Researcher: The target is a Streptomyces protein of peptidase inhibitor family I36.

Target sequence: MKFTKSTKPGKPGTGKARLRPLAAALLTLSATAALTATGAGTAAADVNQCPPGEFCLWEHSSFTGRFAYSSEPQANVGDHMNDRLTSYWNRTNNWISLYDDSNFSGCLISISPGSRISAIPSWANDLTTSFRPGNFCRWTG

Starting minibinder: DEEIIKIQYRKNKLFIVLTGGREIYVDFLKGVVEKKKPDGDIRLFSLNSSNLGLTEKQEEIIKEYKKKYILKQQ

Co-folded model of the target and the binder:
């Protein structure tokens, strides 16, 4: 089963607050340490590579692996990023909804403005094929 | 410094290598454009986006290969 439940209030209540303390400490300390400890053979990812005003997606957890970004609707993320999104940062001022299929079908999770997570929930992991601005999904983050 | 070094076209995919380490990748089937920066970062666009920021030359090339792609589907 690859769909989300209708629980908008239940999921997002801790995401932004948790993001704030973890993001500050994690940005300076763990990103650099994780690069040296686990980064063998993988392009070093820096969460700060995500430009302001963009929705950013990474192939692997903790903002590592293949990196891409966009501020526009993507009816398809393309072969290189399809079914690979594992971590994200929504640096836009809009909600971003992630979808399992192309053309905004099969809503997974809606990401609040400013939200950042090192590992998307397992039920939404490696499934994203399209995304667009808006708060359209039952689950939120 | 946006001179074209190389163009590859196969099936539904067009790949344009530019000077300065920049690349443009187009998937005509999925309607995706990737603009790759010298550092490897990739910005995603829809092929029909009005905000692609391509030069006139780059737009001409993409239009020409889009026509080739469409004709091959017939």

Modeller: Every structure and effect described here comes from a computed prediction of the interface, not from measurement.

Researcher: What happens when binder aspartate 27 goes to arginine and valine 32 to histidine?

Modeller: Computed binding goes down, so the start remains the baseline. Neither design has a reliable placement on the target, leaving no contacts to explain why.

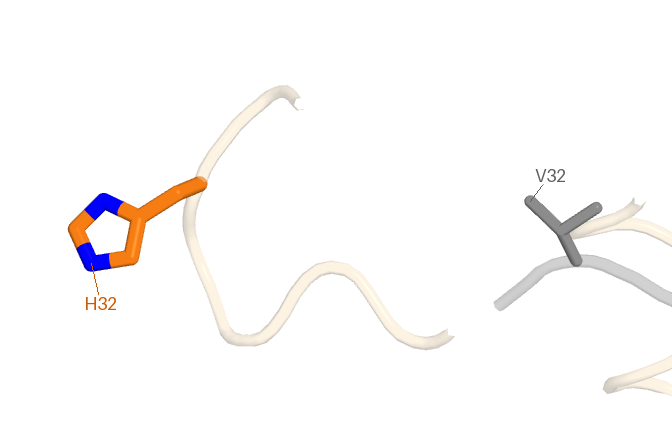
Valine 32 to histidine, old side chain gray and new orange, with no target residue (blue elsewhere) near enough to draw. In every panel, a dashed line is a polar contact in that particular model; a bond that most other predictions lack is treated as absent in the text.

Researcher: And valine 32 to serine with glutamate 34 to serine?

Modeller: This also lowers computed binding. The placement is still too uncertain to interpret.

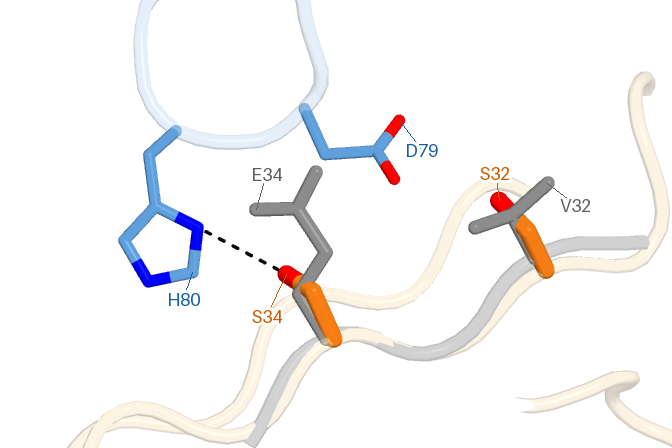
Valine 32 and glutamate 34 to serine, with target Asp79 and His80.

Researcher: What about valine 32 to asparagine with aspartate 41 to threonine?

Modeller: Computed binding goes up sharply, making this mutant the baseline. A defined pose appears: Thr41, on the binder's fifth strand, rests against target Phe67 and Tyr69, while Asn32, on the fourth, grazes the target's Asn76 to Gly78 loop. Threonine plausibly suits aromatic neighbours better than charged aspartate, though this mutant cannot separate the substitutions.

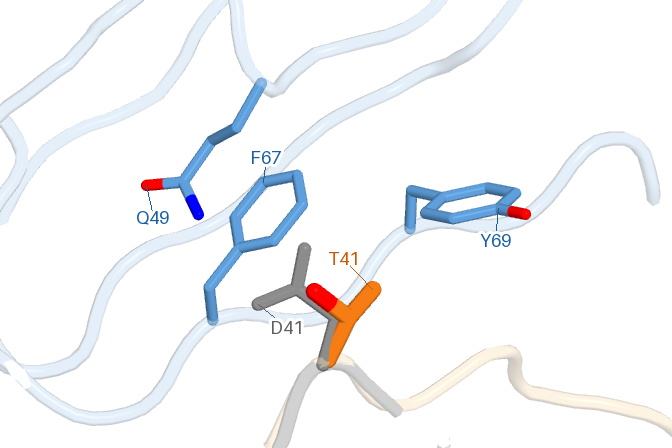
Aspartate 41 to threonine, with target Gln49, Phe67 and Tyr69.

Researcher: Lysine 30 to leucine and asparagine 32 to leucine?

Modeller: There is a large fall in computed binding. Binder Leu30 still meets target Asn76 but cannot keep lysine's salt bridge to target Asp79, and Leu32 only skims that loop. Binder Ile42 also loses its backbone hydrogen bond to target Phe67, so several losses may contribute.

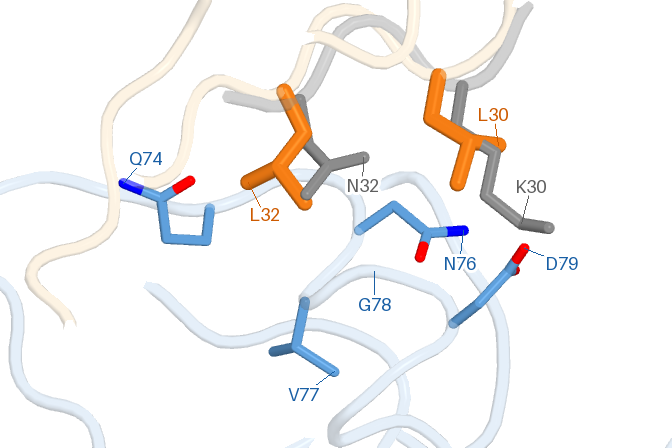
Lysine 30 and asparagine 32 to leucine, with target Asn76, Gly78 and Asp79.

Researcher: How does leucine 44 to phenylalanine fare?

Modeller: Computed binding drops steeply, and no dependable pose remains. Binder Leu44, on the fifth strand, nestles against target Ala68, Gln74 and Phe131, with its backbone bonded to target Tyr69. A ring is probably too bulky for that fit.

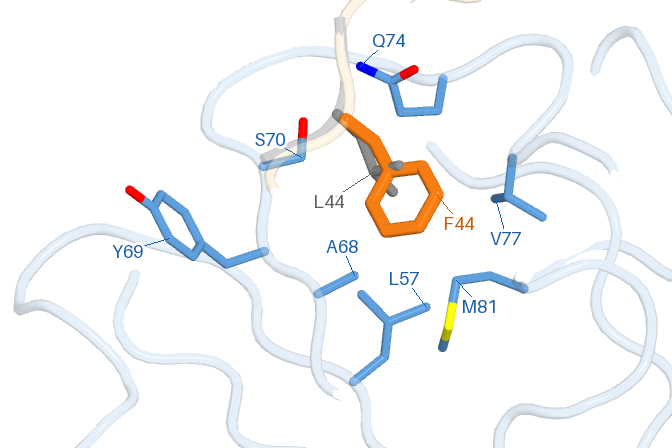
Leucine 44 to phenylalanine, with target Ala68, Tyr69, Gln74 and Val77.

Researcher: Lysine 36 to isoleucine together with arginine 43 to lysine?

Modeller: Computed binding rises, and both substitutions join the baseline. Binder position 36 has no lasting target contact either way, and Lys43 lies against target Tyr69 as arginine did. Binder Ile42 gains contact with target His80, which may help, but neither substitution can take sole credit.

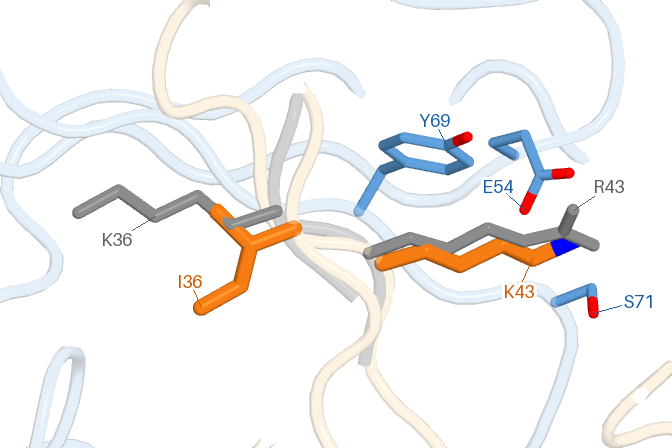
Lysine 36 to isoleucine and arginine 43 to lysine, with target Glu54, Tyr69 and Ser71.

Researcher: What of lysine 30 to arginine and phenylalanine 45 to serine?

Modeller: They send computed binding far down. Binder Arg30 stays against target Asn76 but, despite its charge, lacks the salt bridge to target Asp79. Binder position 45 only brushes target Glu72 and Gln74 with either side chain. The missing bridge is a plausible cause, though the serine may matter too.

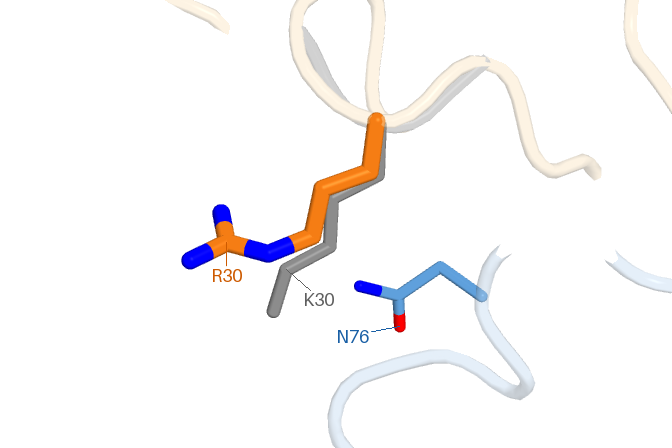
Lysine 30 to arginine, with target Asn76.

Researcher: And asparagine 32 to valine alone?

Modeller: Computed binding is about level, and the baseline keeps Asn32. Valine touches target Asn76 as well as Gly78, while the pose shifts and binder Leu44 leaves target Phe131. Since this restores the starting residue, Thr41 probably supplied most of the earlier gain.

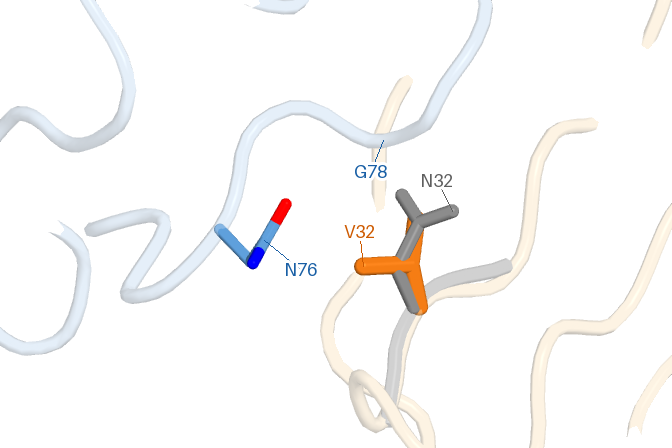
Asparagine 32 to valine, with target Asn76 and Gly78.

Researcher: What does phenylalanine 15 to leucine do?

Modeller: It raises computed binding and is carried forward. On the binder's second strand, Phe15 had no persistent target contact, and Leu15 just grazes target Leu35. The pose shifts and binder Tyr25 settles against target Asp79, so the benefit may be indirect.

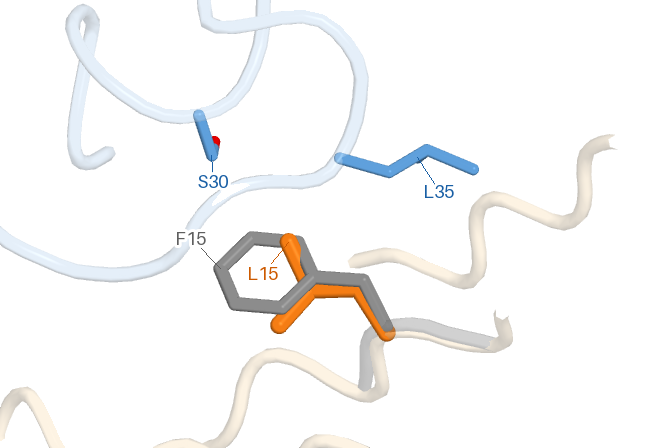
Phenylalanine 15 to leucine, with target Ser30 and Leu35.

Researcher: Lysine 43 to tyrosine with phenylalanine 45 to leucine?

Modeller: Computed binding goes down. Binder Tyr43 keeps the contact with target Tyr69 and adds a hydrogen bond to target Ser71, while position 45 stays peripheral. However, binder Leu44 loses contact with target Val77, which may outweigh the new bond.

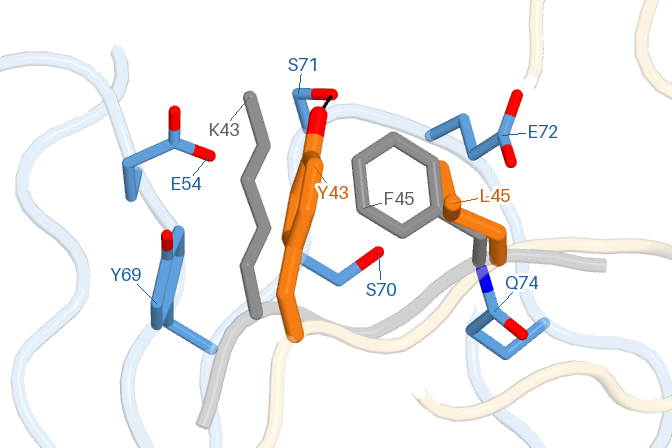
Lysine 43 to tyrosine and phenylalanine 45 to leucine, with target Tyr69, Ser71 and Glu72.

Researcher: How about glutamate 34 to arginine and asparagine 51 to phenylalanine?

Modeller: Computed binding falls heavily, and the placement becomes uncertain. Binder Glu34, on the fourth strand, lay against target His80 and hydrogen-bonded to it, whereas the binder's loop residue Asn51 hardly reached target Glu72. That points toward the arginine, without isolating it.

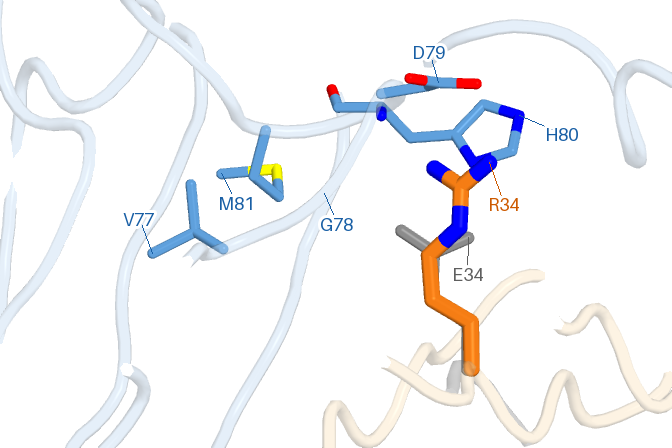
Glutamate 34 to arginine, with target Gly78, Asp79 and His80.

Researcher: Glycine 40 to tryptophan?

Modeller: A steep drop in computed binding follows, with no trustworthy pose. Binder Gly40, on the fifth strand, made only glancing contact with target Phe67. There may be no room for a large ring, or the strand may need glycine's backbone freedom.

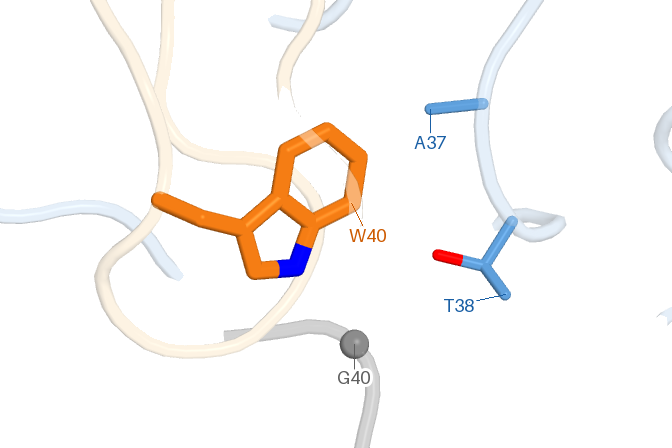
Glycine 40 to tryptophan, with target Ala37 and Thr38.

Researcher: What about glycine 20 to arginine alongside leucine 44 to phenylalanine?

Modeller: Computed binding is far lower. Binder loop position 20 has no stable target contact before or after. Binder Phe44 newly reaches target Leu57, Ser70 and Met81, but the pose shifts and its backbone hydrogen bond to target Gln74 disappears. As phenylalanine also fared poorly alone, the wider contact probably reflects a poorer fit.

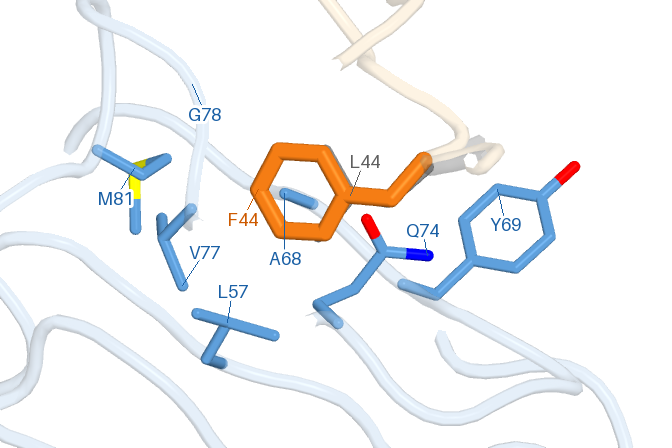
Leucine 44 to phenylalanine, with target Leu57, Ala68, Gln74 and Met81.

Researcher: Tyrosine 25 to tryptophan and glutamate 34 to histidine?

Modeller: Together they cut computed binding sharply. On the binder's third strand, Tyr25 hydrogen-bonded to target Asp79 and the backbone of target Leu35; tryptophan retains only contact with target His80. Binder His34 still bonds to His80 and adds a bond to the target's Val77 backbone, but the pose moves. Losing tyrosine's hydroxyl may be part of the cost.

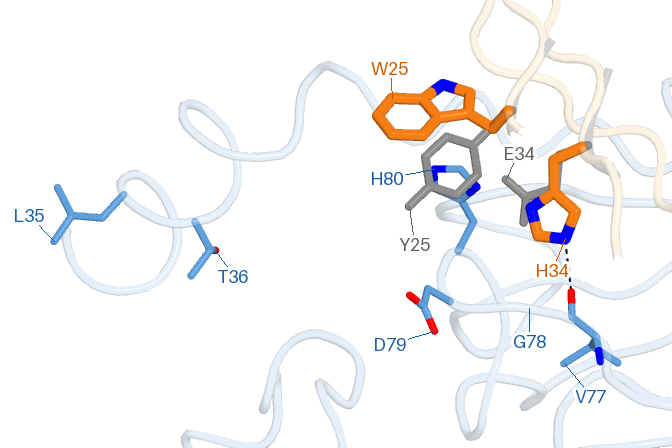
Tyrosine 25 to tryptophan and glutamate 34 to histidine, with target Leu35, Asp79 and His80.

Researcher: And glycine 20 to methionine with leucine 44 to aspartate?

Modeller: Computed binding plunges, and the binder has no settled placement. Its Gly20 had no steady partner, so the likelier cause is putting a charge where Leu44 met the target's nonpolar Ala68, Val77 and Phe131.

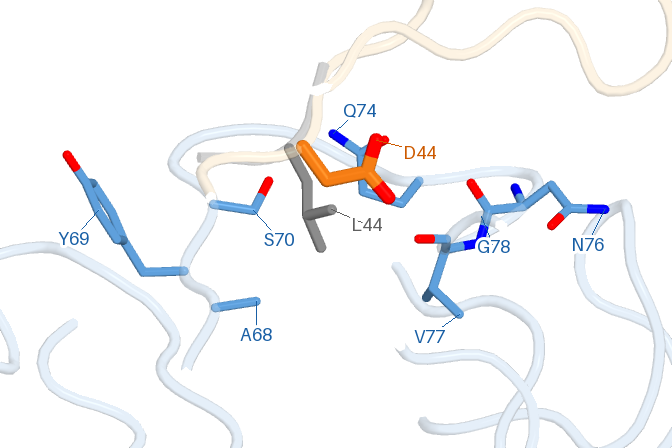
Leucine 44 to aspartate, with target Ala68, Gln74 and Val77.

Researcher: Glutamine 8 to threonine with glutamate 34 to asparagine?

Modeller: This mutant lowers computed binding. Thr8, on the binder's first strand, loses glutamine's contact with target Leu35. Binder Asn34 keeps a hydrogen bond to target His80 but no longer lies against it, and the pose shifts. Both replacements may simply be too short.

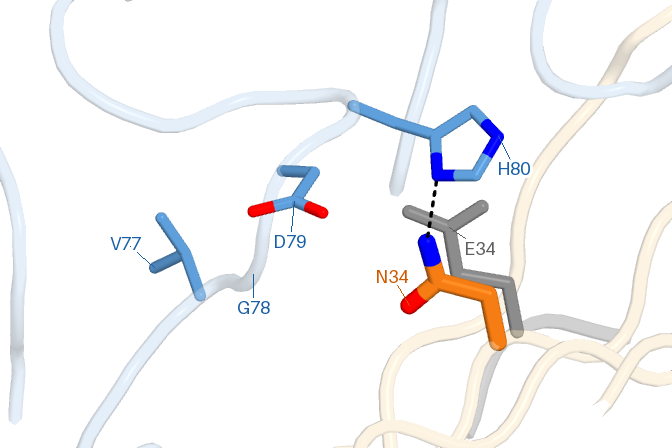
Glutamate 34 to asparagine, with target Gly78, Asp79 and His80.

Researcher: What comes of threonine 41 to phenylalanine?

Modeller: Computed binding goes down a long way. The ring keeps target Phe67 and reaches target Ala43 and Gln49, but gives up target Tyr69. Compact threonine seems better shaped to meet both aromatic residues.

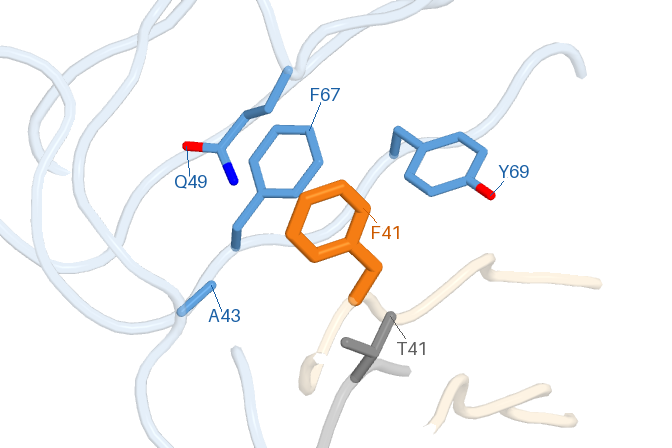
Threonine 41 to phenylalanine, with target Ala43, Gln49, Phe67 and Tyr69.

Researcher: Tyrosine 25 to asparagine and lysine 30 to asparagine?

Modeller: Computed binding declines. Binder Asn25 merely brushes target His80, losing tyrosine's hydrogen bonds, and binder Asn30 keeps target Asn76 without the salt bridge. Both withdraw partners from target Asp79, which probably contributes, and the pose also shifts.

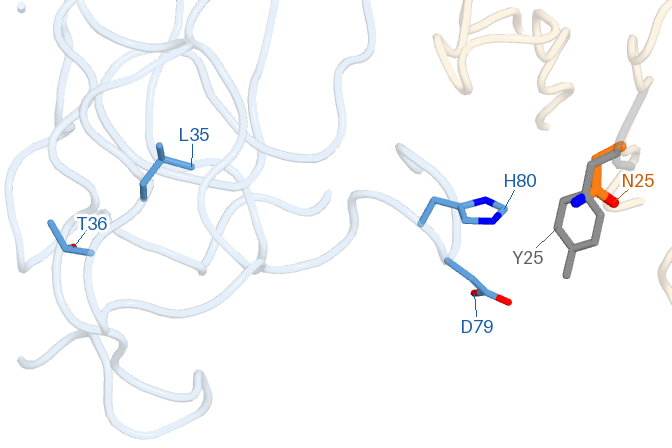
Tyrosine 25 to asparagine, with target Leu35, Asp79 and His80.

Researcher: And lysine 43 to glutamate?

Modeller: It takes computed binding down. Binder Glu43 still lies against target Tyr69, and both it and binder Lys37 gain hydrogen bonds to that residue. Yet binder Leu44 loses target Val77, as in the Tyr43 mutant, suggesting that this packing matters more than added polar bonds.

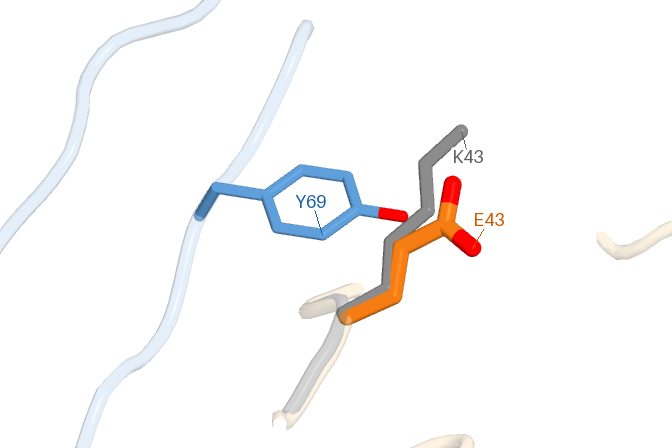
Lysine 43 to glutamate, with target Tyr69.

Researcher: Which design is best overall?

Modeller: It is the baseline carrying phenylalanine 15 to leucine, valine 32 to asparagine, lysine 36 to isoleucine, aspartate 41 to threonine and arginine 43 to lysine. Its computed binding is far above the start's, and its interface is confidently predicted.

Final sequence: DEEIIKIQYRKNKLLIVLTGGREIYVDFLKGNVEKIKPDGTIKLFSLNSSNLGLTEKQEEIIKEYKKKYILKQQ

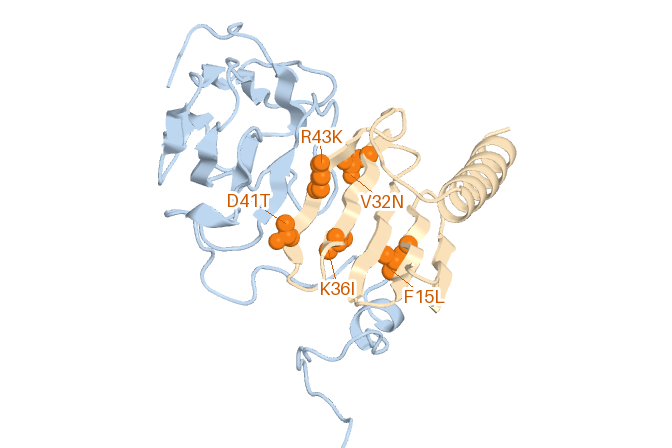
The final complex, target pale blue and binder pale orange, with side chains that differ from the start as orange spheres.

Researcher: What does this target want from a binder?

Modeller: The predictions favor a binder strand paired with the target's own, with Ile42 and Leu44 bonding backbone to backbone along target Phe67 to Tyr69. On that binder strand they prefer glycine at 40, compact threonine at 41, lysine at 43, and leucine at 44 against target Ala68, Val77 and Phe131.

They also favor polar partners for the target's Asn76 to His80 loop: binder Tyr25 and Lys30 for Asp79, and binder Glu34 for His80, although those positions were only changed alongside others. Binder position 32 accepts asparagine or valine, and leucine outperforms phenylalanine at 15.

They disfavor large rings at binder positions 40, 41 and 44, acidic side chains at 43 and probably 41 and 44, and extra contacts that come at the expense of Leu44's fit.